Researcher: The target is the Hpt domain-containing protein from Phaeodactylibacter sp.: MPYRYIDLSYLGIIAGEDAETRKQLLALLIEDLEEQLPALGQLFRQQDWPALFSVSHHLKSTFAFAGNEGMTSANRLIERHLREAPDGPQQDFIAAQVEAMESLLPQVLAELRQEYQKT

The starting nanobody, numbered sequentially along its chain, is: QVQLVESGGGLVRPGGSLRLSCAASGSISDLAAVGWYRQAPGKQRELVARIFGESMKVYADSVKGRFTISRDNAKNAVYLQMNSLKPEDTAVYYCNAISITGGTTDYWGQGTQVTVSS

Modeller: Every structure and outcome here is computed by a prediction model, not measured in an assay.

Researcher: The first mutant is Phe52Leu, in the binder's CDR2. Phe52 rests against the target's Ile14, Ala15, Thr21, Leu25 and Phe65. Is it worse at binding than the parent?

Modeller: Yes, it is predicted to be far worse, with no reliable placement on the target. Leucine is hydrophobic too, but it probably cannot cover this largely nonpolar patch as a broad, flat ring does.

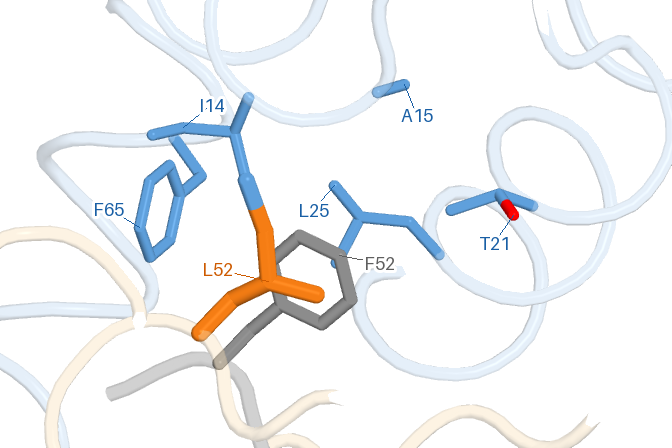
Phe52Leu beside target Ile14, Ala15, Thr21, Leu25 and Phe65, with the old side chain gray, the new one orange and target residues blue. Throughout, dashed lines are the polar contacts of just the one model drawn; the discussion ignores those that don't recur across predictions.

Researcher: The binder's Ala33, in CDR1, only grazes target Ile14. Would Ala33Glu compromise the hold?

Modeller: Very likely: the predicted loss is large, and no convincing complex forms. Glutamate presumably brings extra bulk and a charge to a nonpolar spot where neither is easily accommodated.

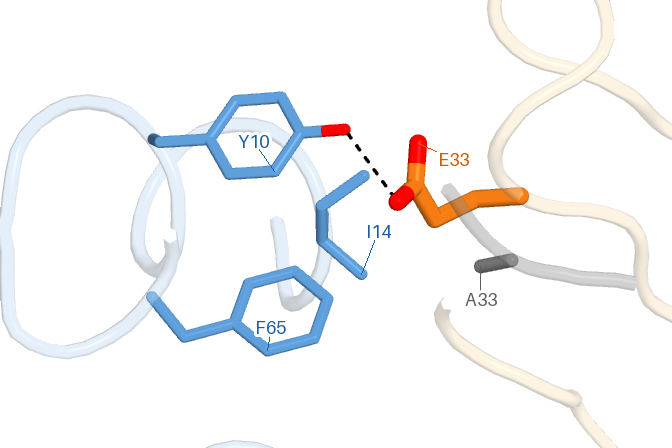
Ala33Glu with target Tyr10, Ile14 and Phe65.

Researcher: Ser55, in the binder's CDR2, just brushes target His58. How do you rate Ser55Ile?

Modeller: Harmful, most likely. Isoleucine settles against His58 and binder Met56 reaches target Asp32, but binder Ala32 loses touch with Ile14. This site may prefer a side chain that can hydrogen bond, which isoleucine cannot.

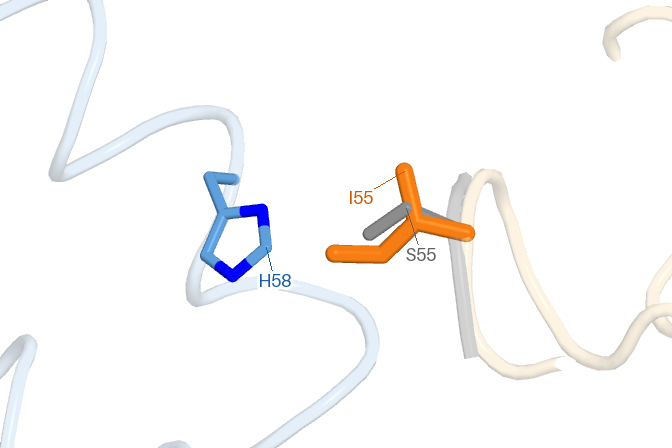
Ser55Ile with target His58.

Researcher: The binder's Ala32, in CDR1, sits against target Ile14. Does Ala32Leu make a better binder, a worse one or an equivalent one?

Modeller: A much worse one, by prediction, and its position on the target becomes uncertain. The likely explanation is that a methyl group fits here, while leucine holds the surfaces apart.

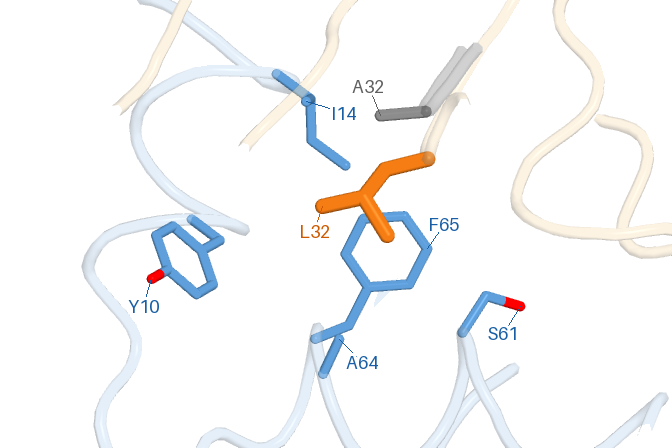
Ala32Leu with target Tyr10, Ile14, Ser61, Ala64 and Phe65.

Researcher: Back to binder Phe52, on the patch around target Ile14, Leu25 and Phe65. Do you estimate that Phe52Trp improves, impairs or maintains binding?

Modeller: It likely impairs binding severely, leaving no dependable binding geometry. Tryptophan is aromatic, but its double ring may be too large. Since leucine also fares badly, the site seems to select for phenylalanine's size and shape.

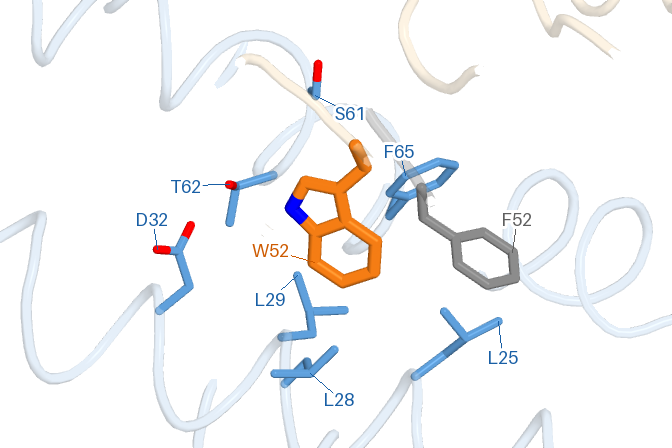
Phe52Trp with target Leu25, Leu28, Leu29, Asp32, Ser61, Thr62 and Phe65.

Researcher: Tyr59, in the binder's CDR2, hydrogen bonds through its backbone to target Gln24. What does Tyr59Lys do to the strength of the complex?

Modeller: Nothing notable is predicted, so the parent stays. Lysine makes the same backbone bond, which probably explains why such a different side chain is tolerated.

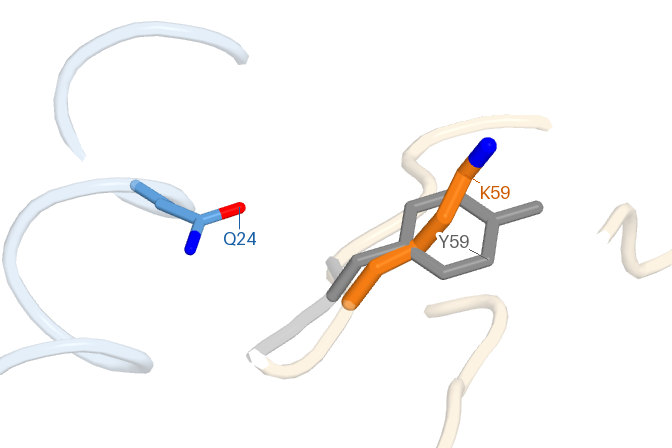
Tyr59Lys with target Gln24.

Researcher: Next door, binder Val58 lies against target Thr21 and Gln24. Is Val58Ser worse at binding than the parent?

Modeller: Yes, far worse in the prediction, which no longer settles on a bound arrangement. Serine is smaller and polar, so it probably gives up the close fit of valine's methyl groups against the target helix.

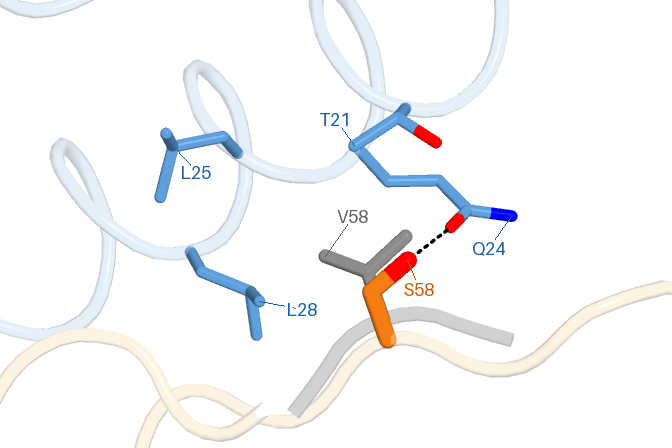
Val58Ser with target Thr21, Gln24, Leu25 and Leu28.

Researcher: Would Tyr59Trp loosen the hold, given binder Tyr59's backbone bond to target Gln24?

Modeller: Unlikely; the modelled hold stays about the same, and tyrosine is kept. The backbone bond persists, while binder Val58 gains contact with Leu25 and binder Ala32 loses Ile14. As with lysine, the main chain appears to do the work.

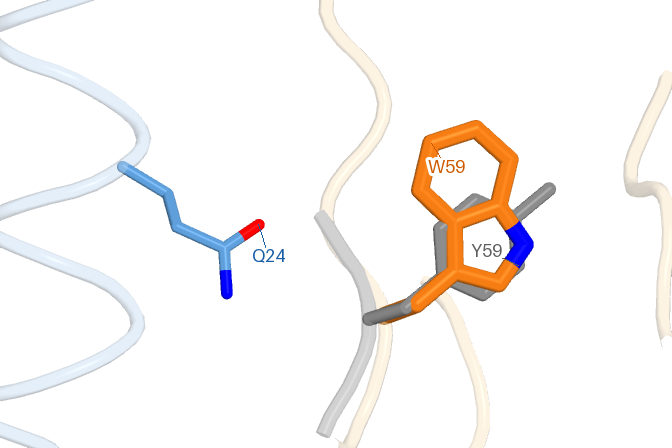
Tyr59Trp with target Gln24.

Researcher: How do you rate Phe52Glu, replacing the binder ring that meets target Ile14, Ala15, Thr21, Leu25 and Phe65?

Modeller: Very harmful, most likely, with no trustworthy complex emerging. It removes the ring and would bury a carboxylate among mostly nonpolar groups, probably at a high cost in lost hydration.

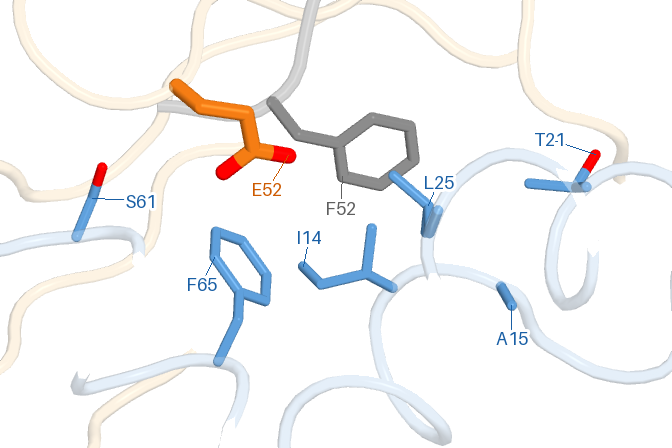
Phe52Glu with target Ile14, Ala15, Thr21, Leu25, Ser61 and Phe65.

Researcher: Met56, in the binder's CDR2, touches target Leu25, Leu28, Leu29 and Phe65. Is Met56Leu better, worse or equivalent?

Modeller: It is a better binder by prediction, and becomes the parent. Leucine keeps Leu25, Leu28 and Phe65 but lets go of Leu29. The backbone of binder Glu54 gains a hydrogen bond to target Ser61, while binder Ile98 and Thr104 lose their contacts with Ile14 and Ile13. Leucine is less flexible than methionine and may fit this hydrophobic surface with less loss of freedom.

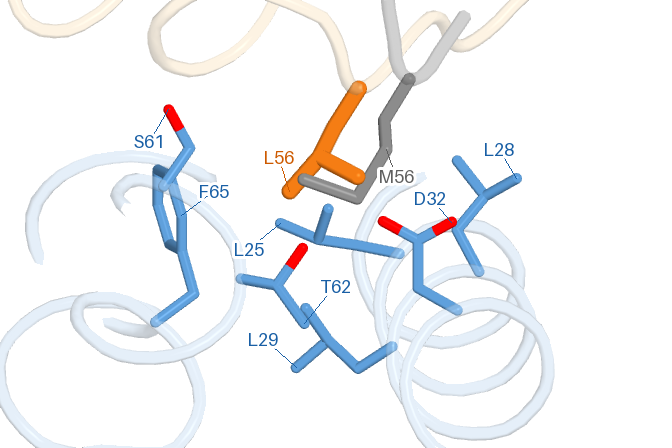
Met56Leu with target Leu25, Leu28, Leu29, Asp32, Ser61, Thr62 and Phe65.

Researcher: In this parent, Ile100 in the binder's CDR3 leans on target Tyr10. Does Ile100Leu improve, impair or maintain binding?

Modeller: It likely impairs binding, so isoleucine stays. Leucine still meets Tyr10 and reaches Ile14 as well, so the contacts do not explain the decline.

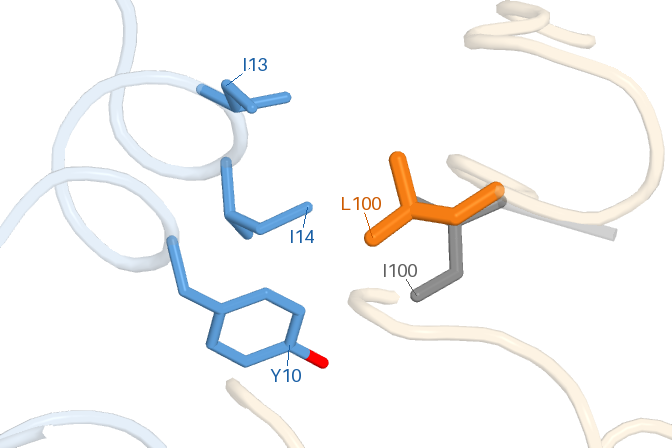
Ile100Leu with target Tyr10, Ile13 and Ile14.

Researcher: Binder Ser55 now hydrogen bonds to target His58. What does Ser55His do to the strength of the complex?

Modeller: It is predicted to strengthen it greatly, and this mutant becomes the parent. Histidine lies against His58 and hydrogen bonds to target Asp32 and Thr62. Binder Thr104 regains Ile13, while the bond from binder Glu54 to Ser61 disappears. The imidazole ring probably succeeds by combining close contact with polar bonds that serine is too short to make and isoleucine cannot form.

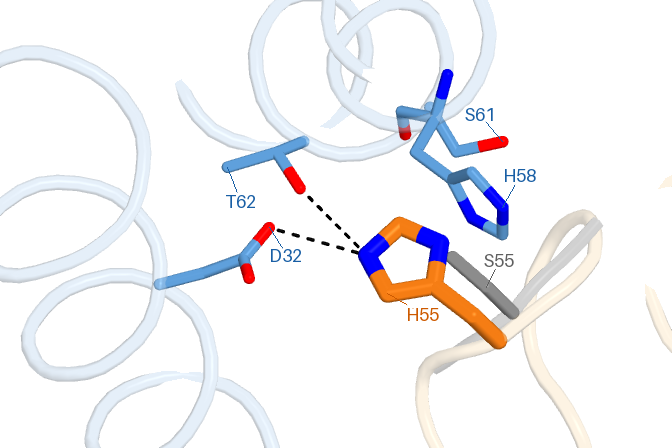
Ser55His with target Asp32, His58, Ser61 and Thr62.

Researcher: Binder Leu56 nestles against target Leu25, Leu28 and Phe65. Is Leu56Val worse at binding than the parent?

Modeller: Yes, it is expected to be far worse, and cannot be placed on the target with confidence. Valine is shorter and branches next to the backbone, so it probably falls short of the surface that leucine and methionine reach.

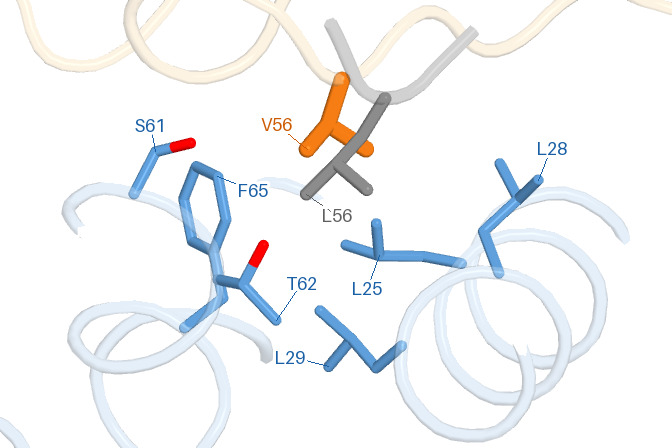
Leu56Val with target Leu25, Leu28, Leu29, Ser61, Thr62 and Phe65.

Researcher: Thr104, in the binder's CDR3, rests on target Ile13. Would Thr104Asn compromise the hold?

Modeller: Yes, that is the prediction. Asparagine only skims Ile13, and binder Ala32 loses Ile14, although binder Leu31 gains contact with Tyr10 and Ser61 and a backbone hydrogen bond to Tyr10. Threonine's methyl group probably suits Ile13 better than a polar amide does.

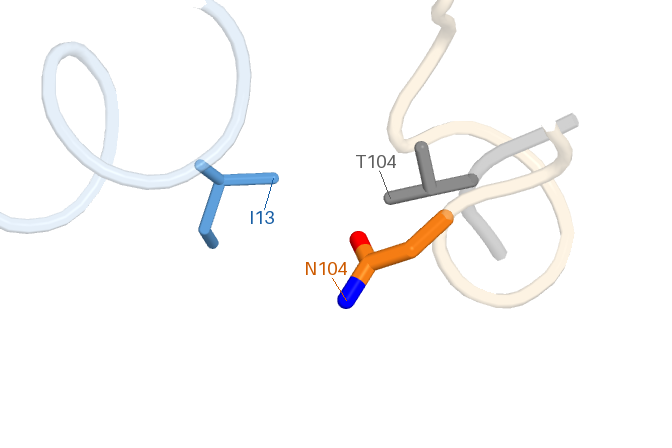
Thr104Asn with target Ile13.

Researcher: Binder His55 bonds to target Asp32 and Thr62 and lies against His58. How do you rate His55Glu?

Modeller: Strongly harmful, most likely. Glutamate touches His58 and hydrogen bonds to it, and the backbone bond from binder Glu54 to Ser61 returns, but the bonds to Asp32 and Thr62 are gone. Those partners seem to matter more, and a negative charge near Asp32 may add repulsion.

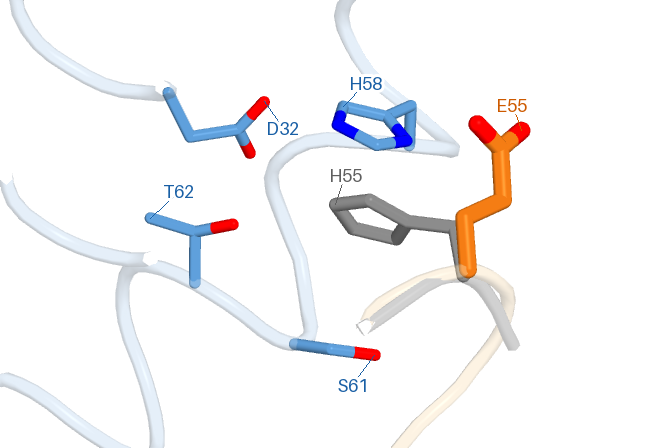
His55Glu with target Asp32, His58, Ser61 and Thr62.

Researcher: Consider Leu56Tyr, where the binder's leucine meets target Leu25, Leu28 and Phe65. Better, worse or equivalent?

Modeller: A far worse binder, as modelled. Tyrosine keeps those contacts, extends to Leu29, Asp32 and Thr62, and hydrogen bonds to the last two. But binder His55 loses its own bonds to that pair, and binder Ala32 loses Ile14. Tyrosine appears to take over its neighbor's partners, so a larger footprint need not mean a better interface.

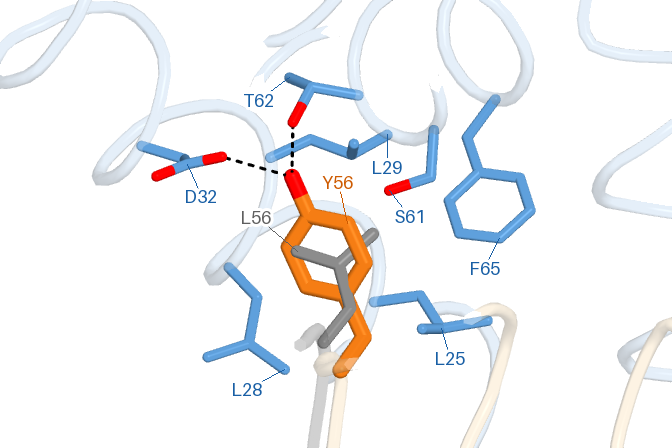
Leu56Tyr with target Leu25, Leu28, Leu29, Asp32, Ser61, Thr62 and Phe65.

Researcher: Arg50, in the binder's CDR2, hydrogen bonds to the backbone of target Ile14. Does Arg50Glu improve, impair or maintain binding?

Modeller: It likely impairs binding drastically, and no credible docked structure remains. Arginine can donate a hydrogen bond to a backbone carbonyl, whereas glutamate is shorter and, when charged, can only accept one. The reversed charge may also sit poorly against this acidic stretch of the target.

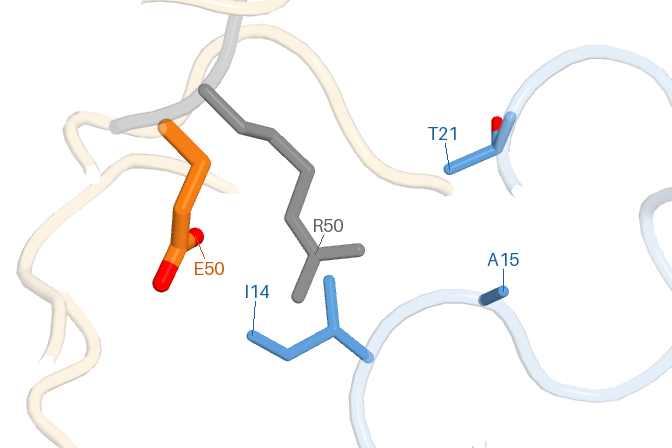
Arg50Glu with target Ile14, Ala15 and Thr21.

Researcher: Val34, in the binder's CDR1, has no lasting contact with the target. What does Val34Ile do to the strength of the complex?

Modeller: Nothing notable in the prediction, so valine stays. Isoleucine makes no consistent contact either, and an extra carbon away from the interface probably matters little.

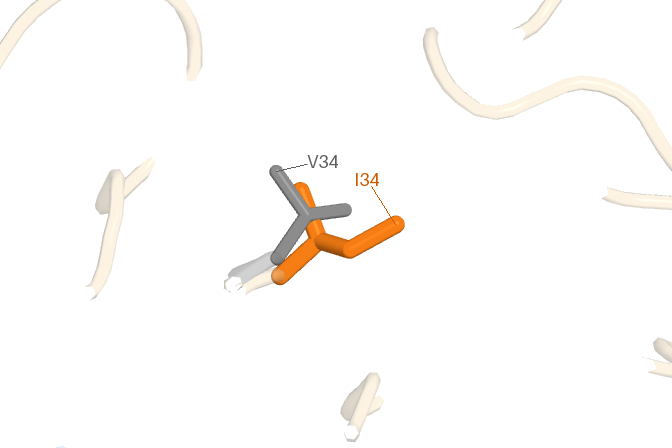
Val34Ile, with no target residue close enough to be drawn.

Researcher: Which design is best overall?

Modeller: The one carrying Ser55His+Met56Leu, which is predicted to bind far better than the starting nanobody, with a confidently modelled interface: QVQLVESGGGLVRPGGSLRLSCAASGSISDLAAVGWYRQAPGKQRELVARIFGEHLKVYADSVKGRFTISRDNAKNAVYLQMNSLKPEDTAVYYCNAISITGGTTDYWGQGTQVTVSS

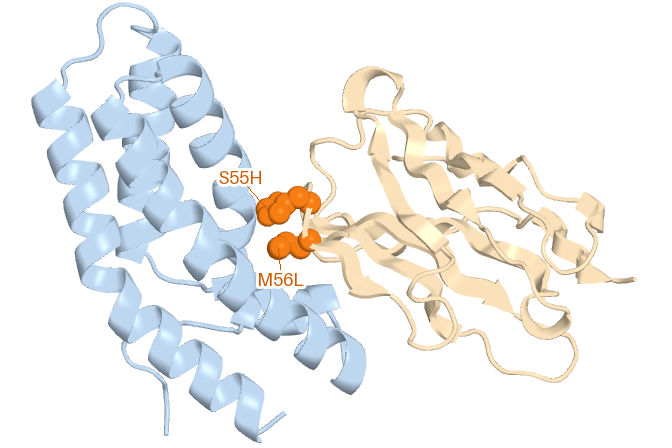
The whole final complex, with the target pale blue, the binder pale orange and the side chains that differ from the start as orange spheres.

Researcher: What does this target want from a binder?

Modeller: The predictions favor a closely fitted hydrophobic center, supplied mainly by CDR2. That means phenylalanine at binder position 52 against target Ile14, Ala15, Thr21, Leu25 and Phe65, leucine at 56 against Leu25, Leu28 and Phe65, and valine at 58 against Thr21 and Gln24. Around that center they favor well-placed hydrogen bonds, from binder His55 to target Asp32 and Thr62, and from binder Arg50 to the Ile14 backbone. Position 59 bonds through its main chain and tolerates quite different side chains.

Along the target helix bearing Tyr10, Ile13 and Ile14, the predictions favor keeping the binder's small alanines at 32 and 33, with Ile100 and Thr104 in CDR3. They argue against glutamate at binder positions 33, 50, 52 or 55, extra bulk at 32, a small polar residue at 58, and side chains at 52 or 56 that either fall short of the surface or crowd their neighbors.